Changes to an antibody Fv against a Clostridium DUF3658 domain-containing protein

Target, the DUF3658 domain-containing protein: MDFERYSSLMALWEKLKRENSNIRVYEDNQVKSAHIDYFDDMILCYTCKKFMHSVRIIGEVIGKAESYVSDTFIFWRVTELIRNGKISCRGNLGLMRELEIKKNNR

Starting Fv, numbered sequentially along each chain: VH: EVQLVQSGAEVKKPGESLKISCKGSGYSIEDYAMGWVRQMPGEGLEWLGIIWPEEDDTKYSPSFQGQVTISVDKSINTAYLHWSSLKASDTAMYFCARADGDALTGGGYYNYLGPWGQGTLVTVSS VL: EIQMTQSPSTLSASVGDRVTITCRASQSIISHLAWYQQKPGKAPKLLIYKASNLASGVPSRFSASGSGTEFTLTISGLQPDDFATYYCQQYFSTKWAFGQGTKVEIK

Computed backbone of the complex, before any changes:
Amino acid sequence: MDFERYSSLMALWEKLKRENSNIRVYEDNQVKSAHIDYFDDMILCYTCKKFMHSVRIIGEVIGKAESYVSDTFIFWRVTELIRNGKISCRGNLGLMRELEIKKNNR
Amino acid sequence: EVQLVQSGAEVKKPGESLKISCKGSGYSIEDYAMGWVRQMPGEGLEWLGIIWPEEDDTKYSPSFQGQVTISVDKSINTAYLHWSSLKASDTAMYFCARADGDALTGGGYYNYLGPWGQGTLVTVSS
Amino acid sequence: EIQMTQSPSTLSASVGDRVTITCRASQSIISHLAWYQQKPGKAPKLLIYKASNLASGVPSRFSASGSGTEFTLTISGLQPDDFATYYCQQYFSTKWAFGQGTKVEIK
């Protein structure tokens, strides 16, 4: 995905965050409302203490989730976890294949 | 008070080796990434590279890849910039700077620079 | 990778003037931009981080704004201490890039 398309999606998700809006997820054979951080614990579960490419963690989350979730949405949540100090990173914030992440050791 | 103190000015000839230092005080350098910046006489600022001391890992600007080595000795809280063979075009002021991210981010992509070392003038002439 | 372009290269102004310096990124860097002040023979000093936040100890006559690709630094009521060179820097990517610099000179 090119960065311009990602930036447009990110602007939409930032709007949902500002409005404290829920998202719709599929769980236990039903659609239900959840907070925008619904996948954050799963992201943290797969994030290691050593720097790894973010695409590996994103792939684990997508592959293990009960419901469909896009790689771009999970990547946006990764960047939110970085901003909140839960995940350390290096590389390029706009390119998930060039972004490395690890659990914040501090 | 957090400070970075660099080694003194150097006058060298082409082909000589040189290692300049940047000593941190008031903090542990292993907690933050450290960048090196070059400024040629009368010119702007150029990024040389960055080191993550905890990982002992470096990234270099493509223009400087293979020309300098960045390292850290954590036991004396000091970073280094090393040339194995100086060129006249290496004449410049060299700054170290702490990549000051929020401590919670661990020195990741939210790194602006500060504090800065005072600079080390390197003059390479025949 | 990400290129930073500053304008103007040189700016002549008098004490008390309002001056504006512009920095443009070759791609969106969101708000991952810093501004530095440098005087001859000295290390740069951080003025602004996250595009608009004043660093500790920076006078309130300095302000900055912008996001995406366009950023500005403004000095309202220029003082003698403000004659210096100013640099923008992106930190959206670890391959940092600086603008070419803007020298603010006394008129």

Nothing here has been tested at the bench, and all structures and effects on binding are computed predictions.

1. The first trial makes VH Tyr109Ser and VL Thr94Asp, both in third CDR loops. The starting design cannot be placed reliably on the target, so the old residues have no known partners. The pair is predicted to boost binding greatly and becomes the parent, the design on which further changes are made. VL Asp94 lies against target Gly91 and hydrogen-bonds to its backbone, while VH Ser109 only grazes target Cys89. A polar anchor and the removal of a bulky ring may both help, but their effects cannot be separated.

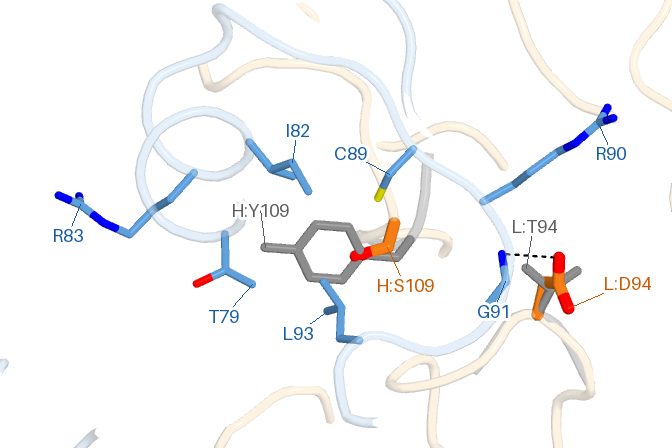
VH Tyr109Ser and VL Thr94Asp near target Cys89 and Gly91, with old side chains gray, new ones orange and target residues blue. Only one of the repeated predictions is pictured each time, with dashes for its possible hydrogen bonds; the discussion ignores those that don't recur across predictions.

2. In VL Ile30Tyr/His32Tyr/Phe92Met, the outgoing isoleucine touches target Met10 and the histidine target Leu93; the phenylalanine meets target Phe3, Leu93 and Gly94. The variant scores above the parent, and all three changes are kept. VL Tyr30 spreads across target Phe3, Tyr6, Met10 and Gly94, and VL Tyr32 stays against Leu93. VL Met92 follows target residues 92 to 94, preserving a backbone hydrogen bond to Leu93. Broader coverage of the hydrophobic helix face is a plausible contributor, though no change is isolated.

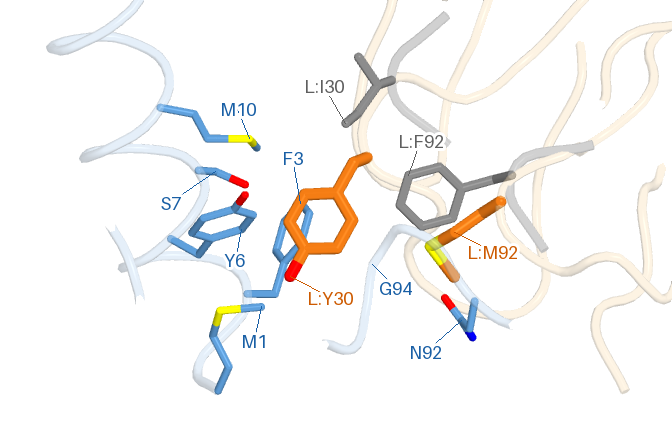
VL Ile30Tyr/Phe92Met with target Phe3, Tyr6, Met10, Asn92 and Gly94.

3. VL Ser28Gly removes a CDR-L1 side chain that rests against target Phe3. The change is expected to enhance affinity and is carried forward. The glycine hardly reaches Phe3, but contacts appear elsewhere: VL Tyr30 meets target Ser7, VL Lys50 pairs with target Glu14, and VH Gly108 forms a backbone hydrogen bond with target Arg83. Glycine's flexibility may let the Fv settle more closely.

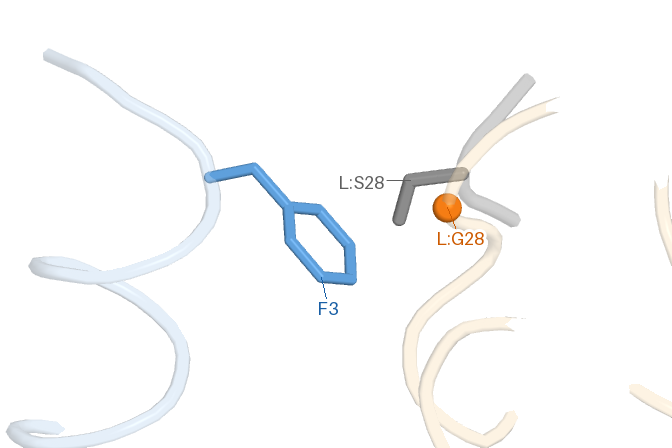
VL Ser28Gly beside target Phe3.

4. VH Gly108Thr is combined with VL Tyr30Lys/Tyr32Phe. The glycine holds the backbone bond to target Arg83, while the tyrosines cover the target's first helix and Leu93, respectively. The calculation strongly disfavors the combination, so the parent stands. No dependable pose emerges. A charged lysine seems a poor match for the hydrophobic helix face, but the other changes could share the blame.

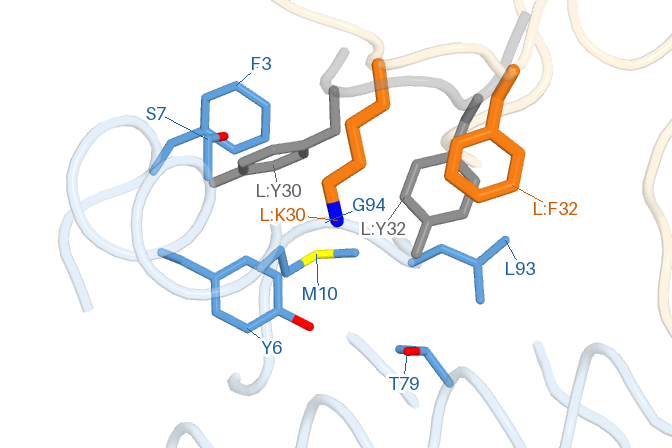
VL Tyr30Lys/Tyr32Phe with target Phe3, Tyr6, Met10 and Leu93.

5. VL Met92Trp replaces the CDR-L3 residue that runs along target Asn92, Leu93 and Gly94. This variant is predicted to bind far worse and is dropped. Its position on the target becomes uncertain. Since both phenylalanine and methionine have fitted here, the larger indole may simply keep the two backbones from approaching closely enough to hydrogen-bond.

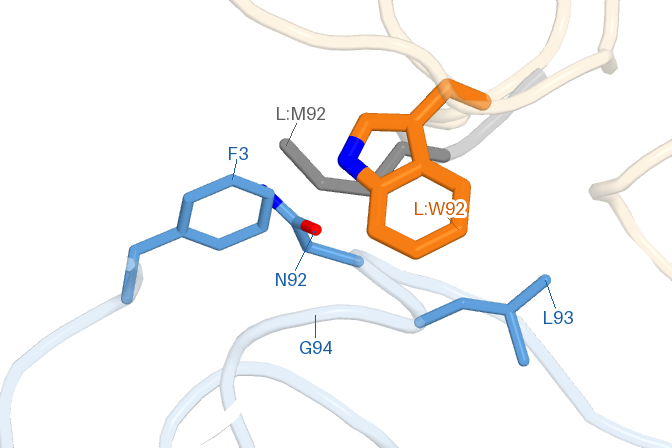
VL Met92Trp with target Phe3, Asn92, Leu93 and Gly94.

6. VL Tyr32Thr exchanges the ring lying against target Leu93 for a short, branched side chain. It scores far below the parent, which is retained. The threonine makes no lasting contact, and VH also loses its polar links to target Arg106 and its backbone bond to Arg83. The ring probably helps to seat the whole Fv, and threonine offers nothing in its place.

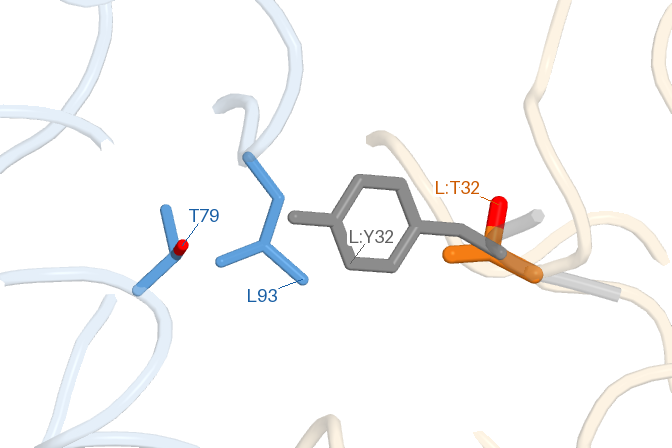
VL Tyr32Thr near target Thr79 and Leu93.

7. In CDR-H1, VH Tyr32Arg alters a residue that both lies against and hydrogen-bonds to target Arg106. Predicted binding is essentially unchanged, and the tyrosine stays. The new arginine hydrogen-bonds to target Asn104 but brings its positive charge close to Arg106. The new bond may roughly offset the repulsion and the lost ring contact.

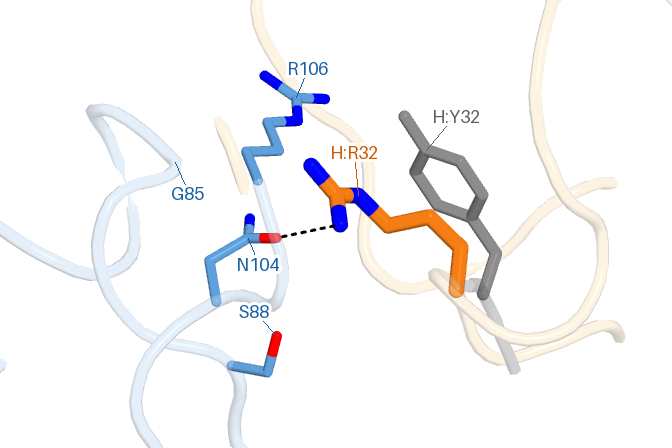
VH Tyr32Arg near target Asn104 and Arg106.

8. VH Glu54Trp puts an aromatic side chain in CDR-H2 where the glutamate forms a salt bridge with target Lys102. The change is predicted to diminish binding sharply and is discarded. The pose shifts, with the tryptophan lying against target Arg106; VH Tyr32 loses that arginine, and VH Trp52 loses target Phe51. The indole apparently gives up a useful charge pair and displaces its neighbors as well.

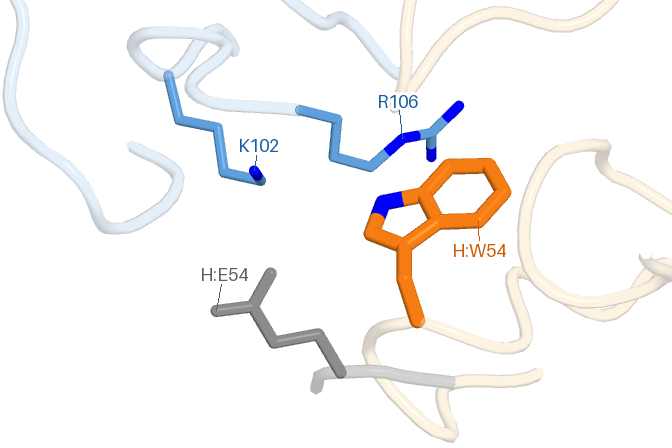
VH Glu54Trp with target Lys102 and Arg106.

9. VL Tyr30Phe takes the hydroxyl off the ring covering target Phe3, Tyr6, Ser7, Met10 and Gly94. The calculation disfavors it, and tyrosine is kept. Phenylalanine touches the same residues, yet the polar links from VH to target Arg106 and from VL Lys50 to target Glu14 disappear. The local contacts do not explain why the hydroxyl matters.

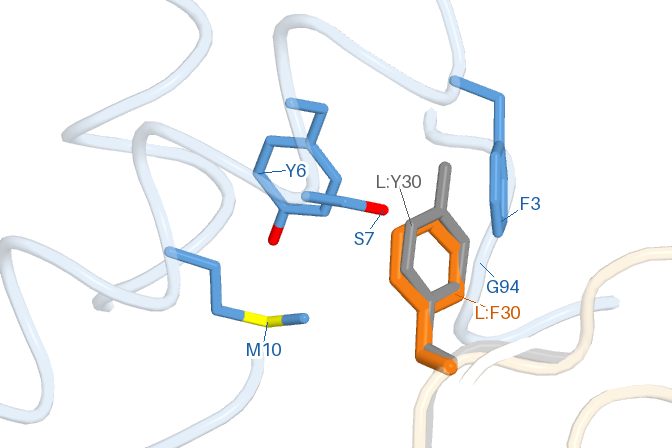
VL Tyr30Phe against target Phe3, Tyr6, Ser7, Met10 and Gly94.

10. VL Tyr30Asn/Asp94Ser shortens both the side chain on the target's first helix and the one anchored at target Gly91. Affinity is expected to fall steeply, so neither change is adopted. The asparagine reaches only target Met10. The serine keeps the bond between backbones but loses the additional hydrogen bond and close fit to Gly91. Salt bridges to target Glu14 and Arg106 also vanish. Either shortened side chain could account for the looser fit.

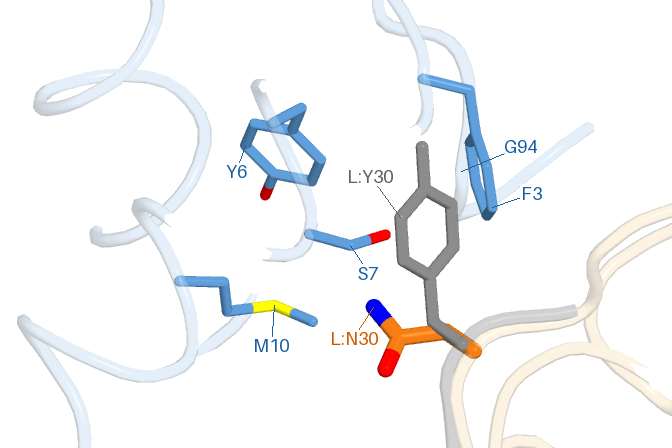
VL Tyr30Asn with target Phe3, Tyr6, Ser7, Met10 and Gly94.

11. VH Trp52Ser/Gly108Gln changes the tryptophan that contacts target Phe51 and Arg90, along with the glycine bonded to target Arg83. The pair scores far below the parent and is set aside. The model finds no reliable arrangement for the complex. Serine cannot supply an indole's broad surface, and glutamine may crowd CDR-H3, but the trial does not distinguish these explanations.

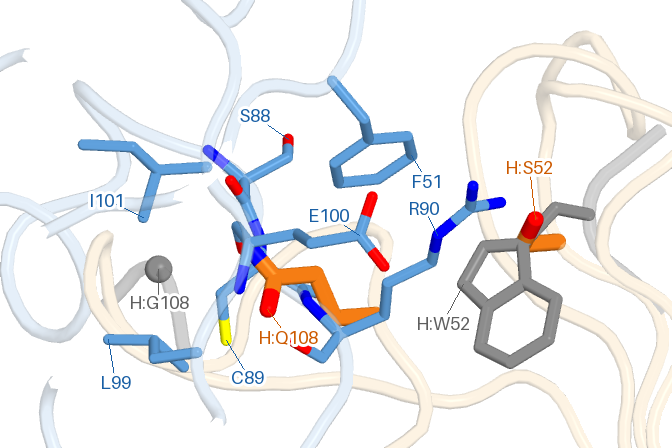
VH Trp52Ser/Gly108Gln, laid onto the parent's pose, near target Phe51, Cys89 and Arg90.

12. VH Tyr110Ile and VL Tyr32Asp replace two rings that both touch target Leu93. The variant is predicted to bind worse, and the parent remains. In a shifted pose, the isoleucine only brushes target Cys89 and Leu93, and the aspartate forms a salt bridge with target Arg83. Bridges to target Glu14, Glu80 and Arg106 are lost. The new charge pair may compensate in part for uncovering the leucine, which could explain a milder decline than with threonine at VL 32.

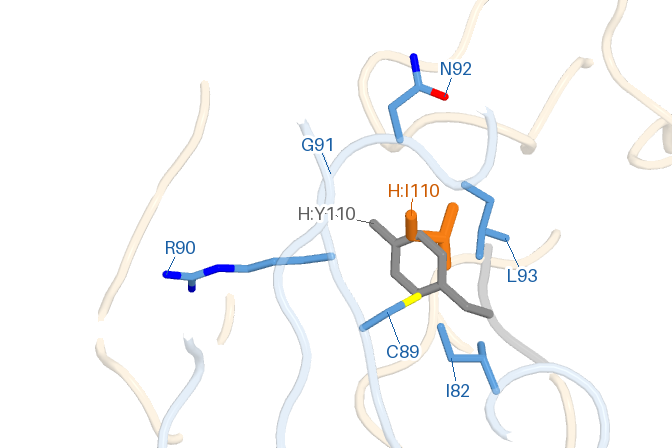
VH Tyr110Ile near target Ile82, Cys89 and Leu93.

13. VH Glu55Trp/Gly108Glu accompanies VL Met92Asn. In the parent, the glutamate touches target Phe51 and pairs with Lys102, the glycine bonds to target Arg83, and the methionine lines the target loop around Leu93. These changes are expected to reduce affinity greatly and are not kept. No trustworthy pose remains. Loss of a charge pair, a stiffer CDR-H3 and less hydrophobic contact are all possible causes.

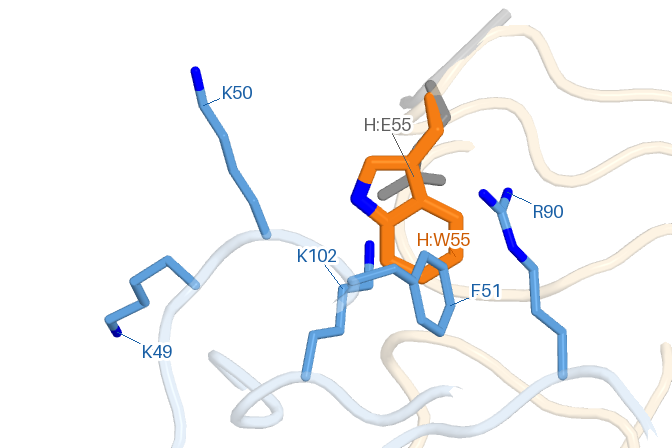
VH Glu55Trp, laid onto the parent's pose, near target Phe51, Arg90 and Lys102.

14. VH Asn111Lys lengthens a CDR-H3 residue that scarcely meets target Leu93. The variant scores level with the parent and does not replace it. The lysine lies along target Cys89 and Leu93 and hydrogen-bonds to the backbone of Gly91, while VH Asp102 loses its salt bridge to target Arg106. Gain and loss appear to cancel, so added local contact need not improve the whole interface.

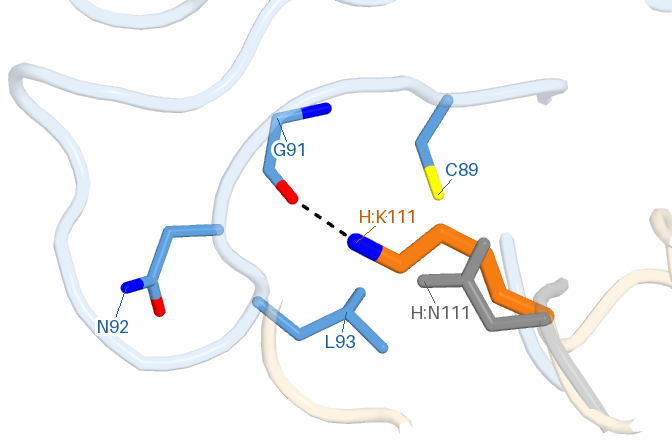
VH Asn111Lys with target Cys89, Gly91, Asn92 and Leu93.

15. VH Glu55Asp and VL Ile29Val each remove one carbon. The glutamate contacts target Phe51 and Lys102, whereas the isoleucine just skims target Phe3. The pair is predicted to diminish binding and is left behind. The valine still skims Phe3, but the aspartate gives up both partners for a salt bridge with target Arg90, and bridges to target Glu14 and Arg106 are lost. Reach may matter as well as charge at VH 55, although an effect of the valine cannot be excluded.

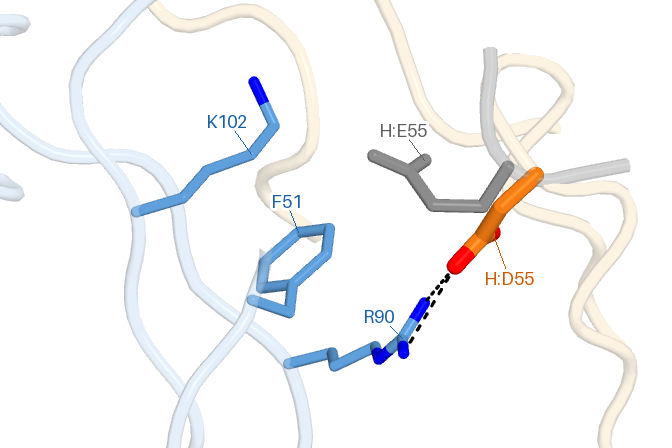
VH Glu55Asp among target Phe51, Arg90 and Lys102.

16. VH Gly108Leu/Tyr110Gly is joined by VL Tyr30Ile. The outgoing residues engage target Arg83, Leu93 and the first helix, respectively. The calculation disfavors this set, leaving the parent in place. The leucine makes only glancing contact with Arg83, the new glycine has no stable partner, and the isoleucine covers just target Tyr6 and Met10. VL Tyr91 now meets target Leu93 and VL Met92 meets target Phe3, apparently too little to make up for the losses.

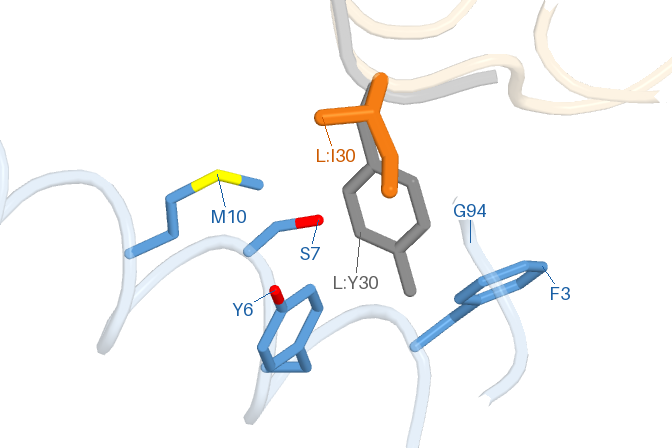
VL Tyr30Ile with target Phe3, Tyr6, Ser7, Met10 and Gly94.

17. VL Lys50Glu reverses a charge in CDR-L2, where the lysine forms salt bridges with target Glu14 and Glu80 but also sits close to target Arg83. The variant is predicted to bind better and becomes the parent. The glutamate pairs with Arg83. Turning that repulsion into attraction seems to be worth more than the lysine's bridges, even with acidic target residues nearby.

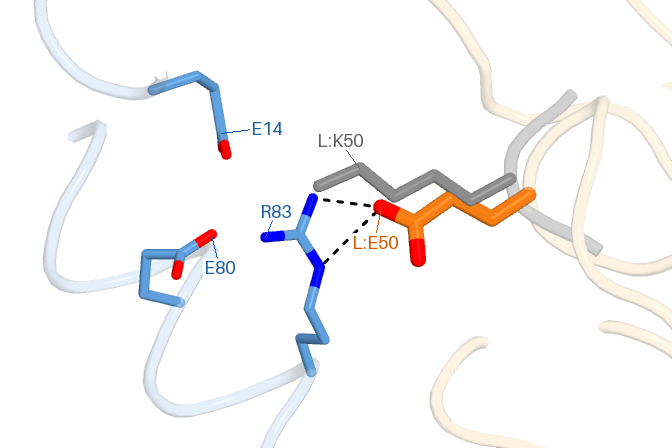
VL Lys50Glu with target Glu14, Glu80 and Arg83.

The best design overall is that of trial 17, which has a confidently modelled interface and scores far above the start. It carries VH Tyr109Ser and VL Ser28Gly/Ile30Tyr/His32Tyr/Lys50Glu/Phe92Met/Thr94Asp.

Final sequences: VH: EVQLVQSGAEVKKPGESLKISCKGSGYSIEDYAMGWVRQMPGEGLEWLGIIWPEEDDTKYSPSFQGQVTISVDKSINTAYLHWSSLKASDTAMYFCARADGDALTGGGSYNYLGPWGQGTLVTVSS VL: EIQMTQSPSTLSASVGDRVTITCRASQGIYSYLAWYQQKPGKAPKLLIYEASNLASGVPSRFSASGSGTEFTLTISGLQPDDFATYYCQQYMSDKWAFGQGTKVEIK

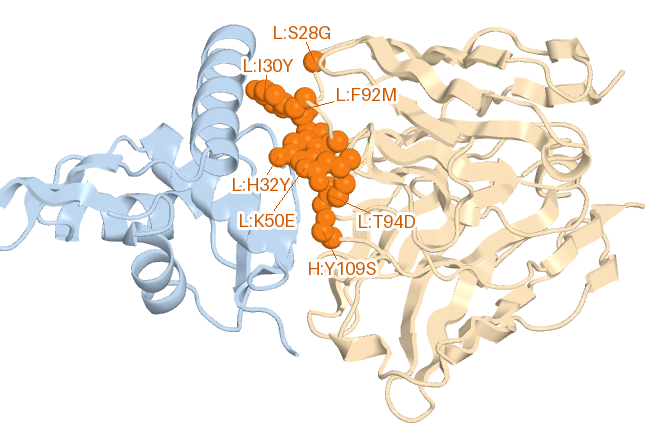
The whole final complex, with the target pale blue, the Fv pale orange and side chains that differ from the start as orange spheres.

For this target, the predictions favor aromatic cover over the hydrophobic surfaces. Tyrosine at VL 30 spans the target helix from Phe3 to Met10 and outscores phenylalanine. Tyrosines at VL 32 and VH 110 cover target Leu93, the latter also reaching Ile82 and Arg83, while VH Trp52 meets target Phe51 and Arg90. The target loop from Gly91 to Gly94 takes backbone hydrogen bonds, supplied by a flexible methionine at VL 92 and an aspartate at VL 94. Glycine is favored over serine at VL 28.

Around these contacts, the predictions favor acidic side chains facing the target's basic ones: VL Glu50 for Arg83, VH Asp57 for Arg90, VH Glu54 and Glu55 for Lys102, and VH Asp102 for Arg106, which VH Tyr32 also holds. VH 32 and VH 111 each tolerate a basic residue without gain.

The clearest changes to avoid are tryptophan at VL 92 or VH 54 and threonine at VL 32. Replacing VH Gly108, shrinking VH Trp52 or Tyr110, altering VH Glu55 and putting a nonaromatic residue at VL 30 are also disfavored, though each is seen only alongside other changes.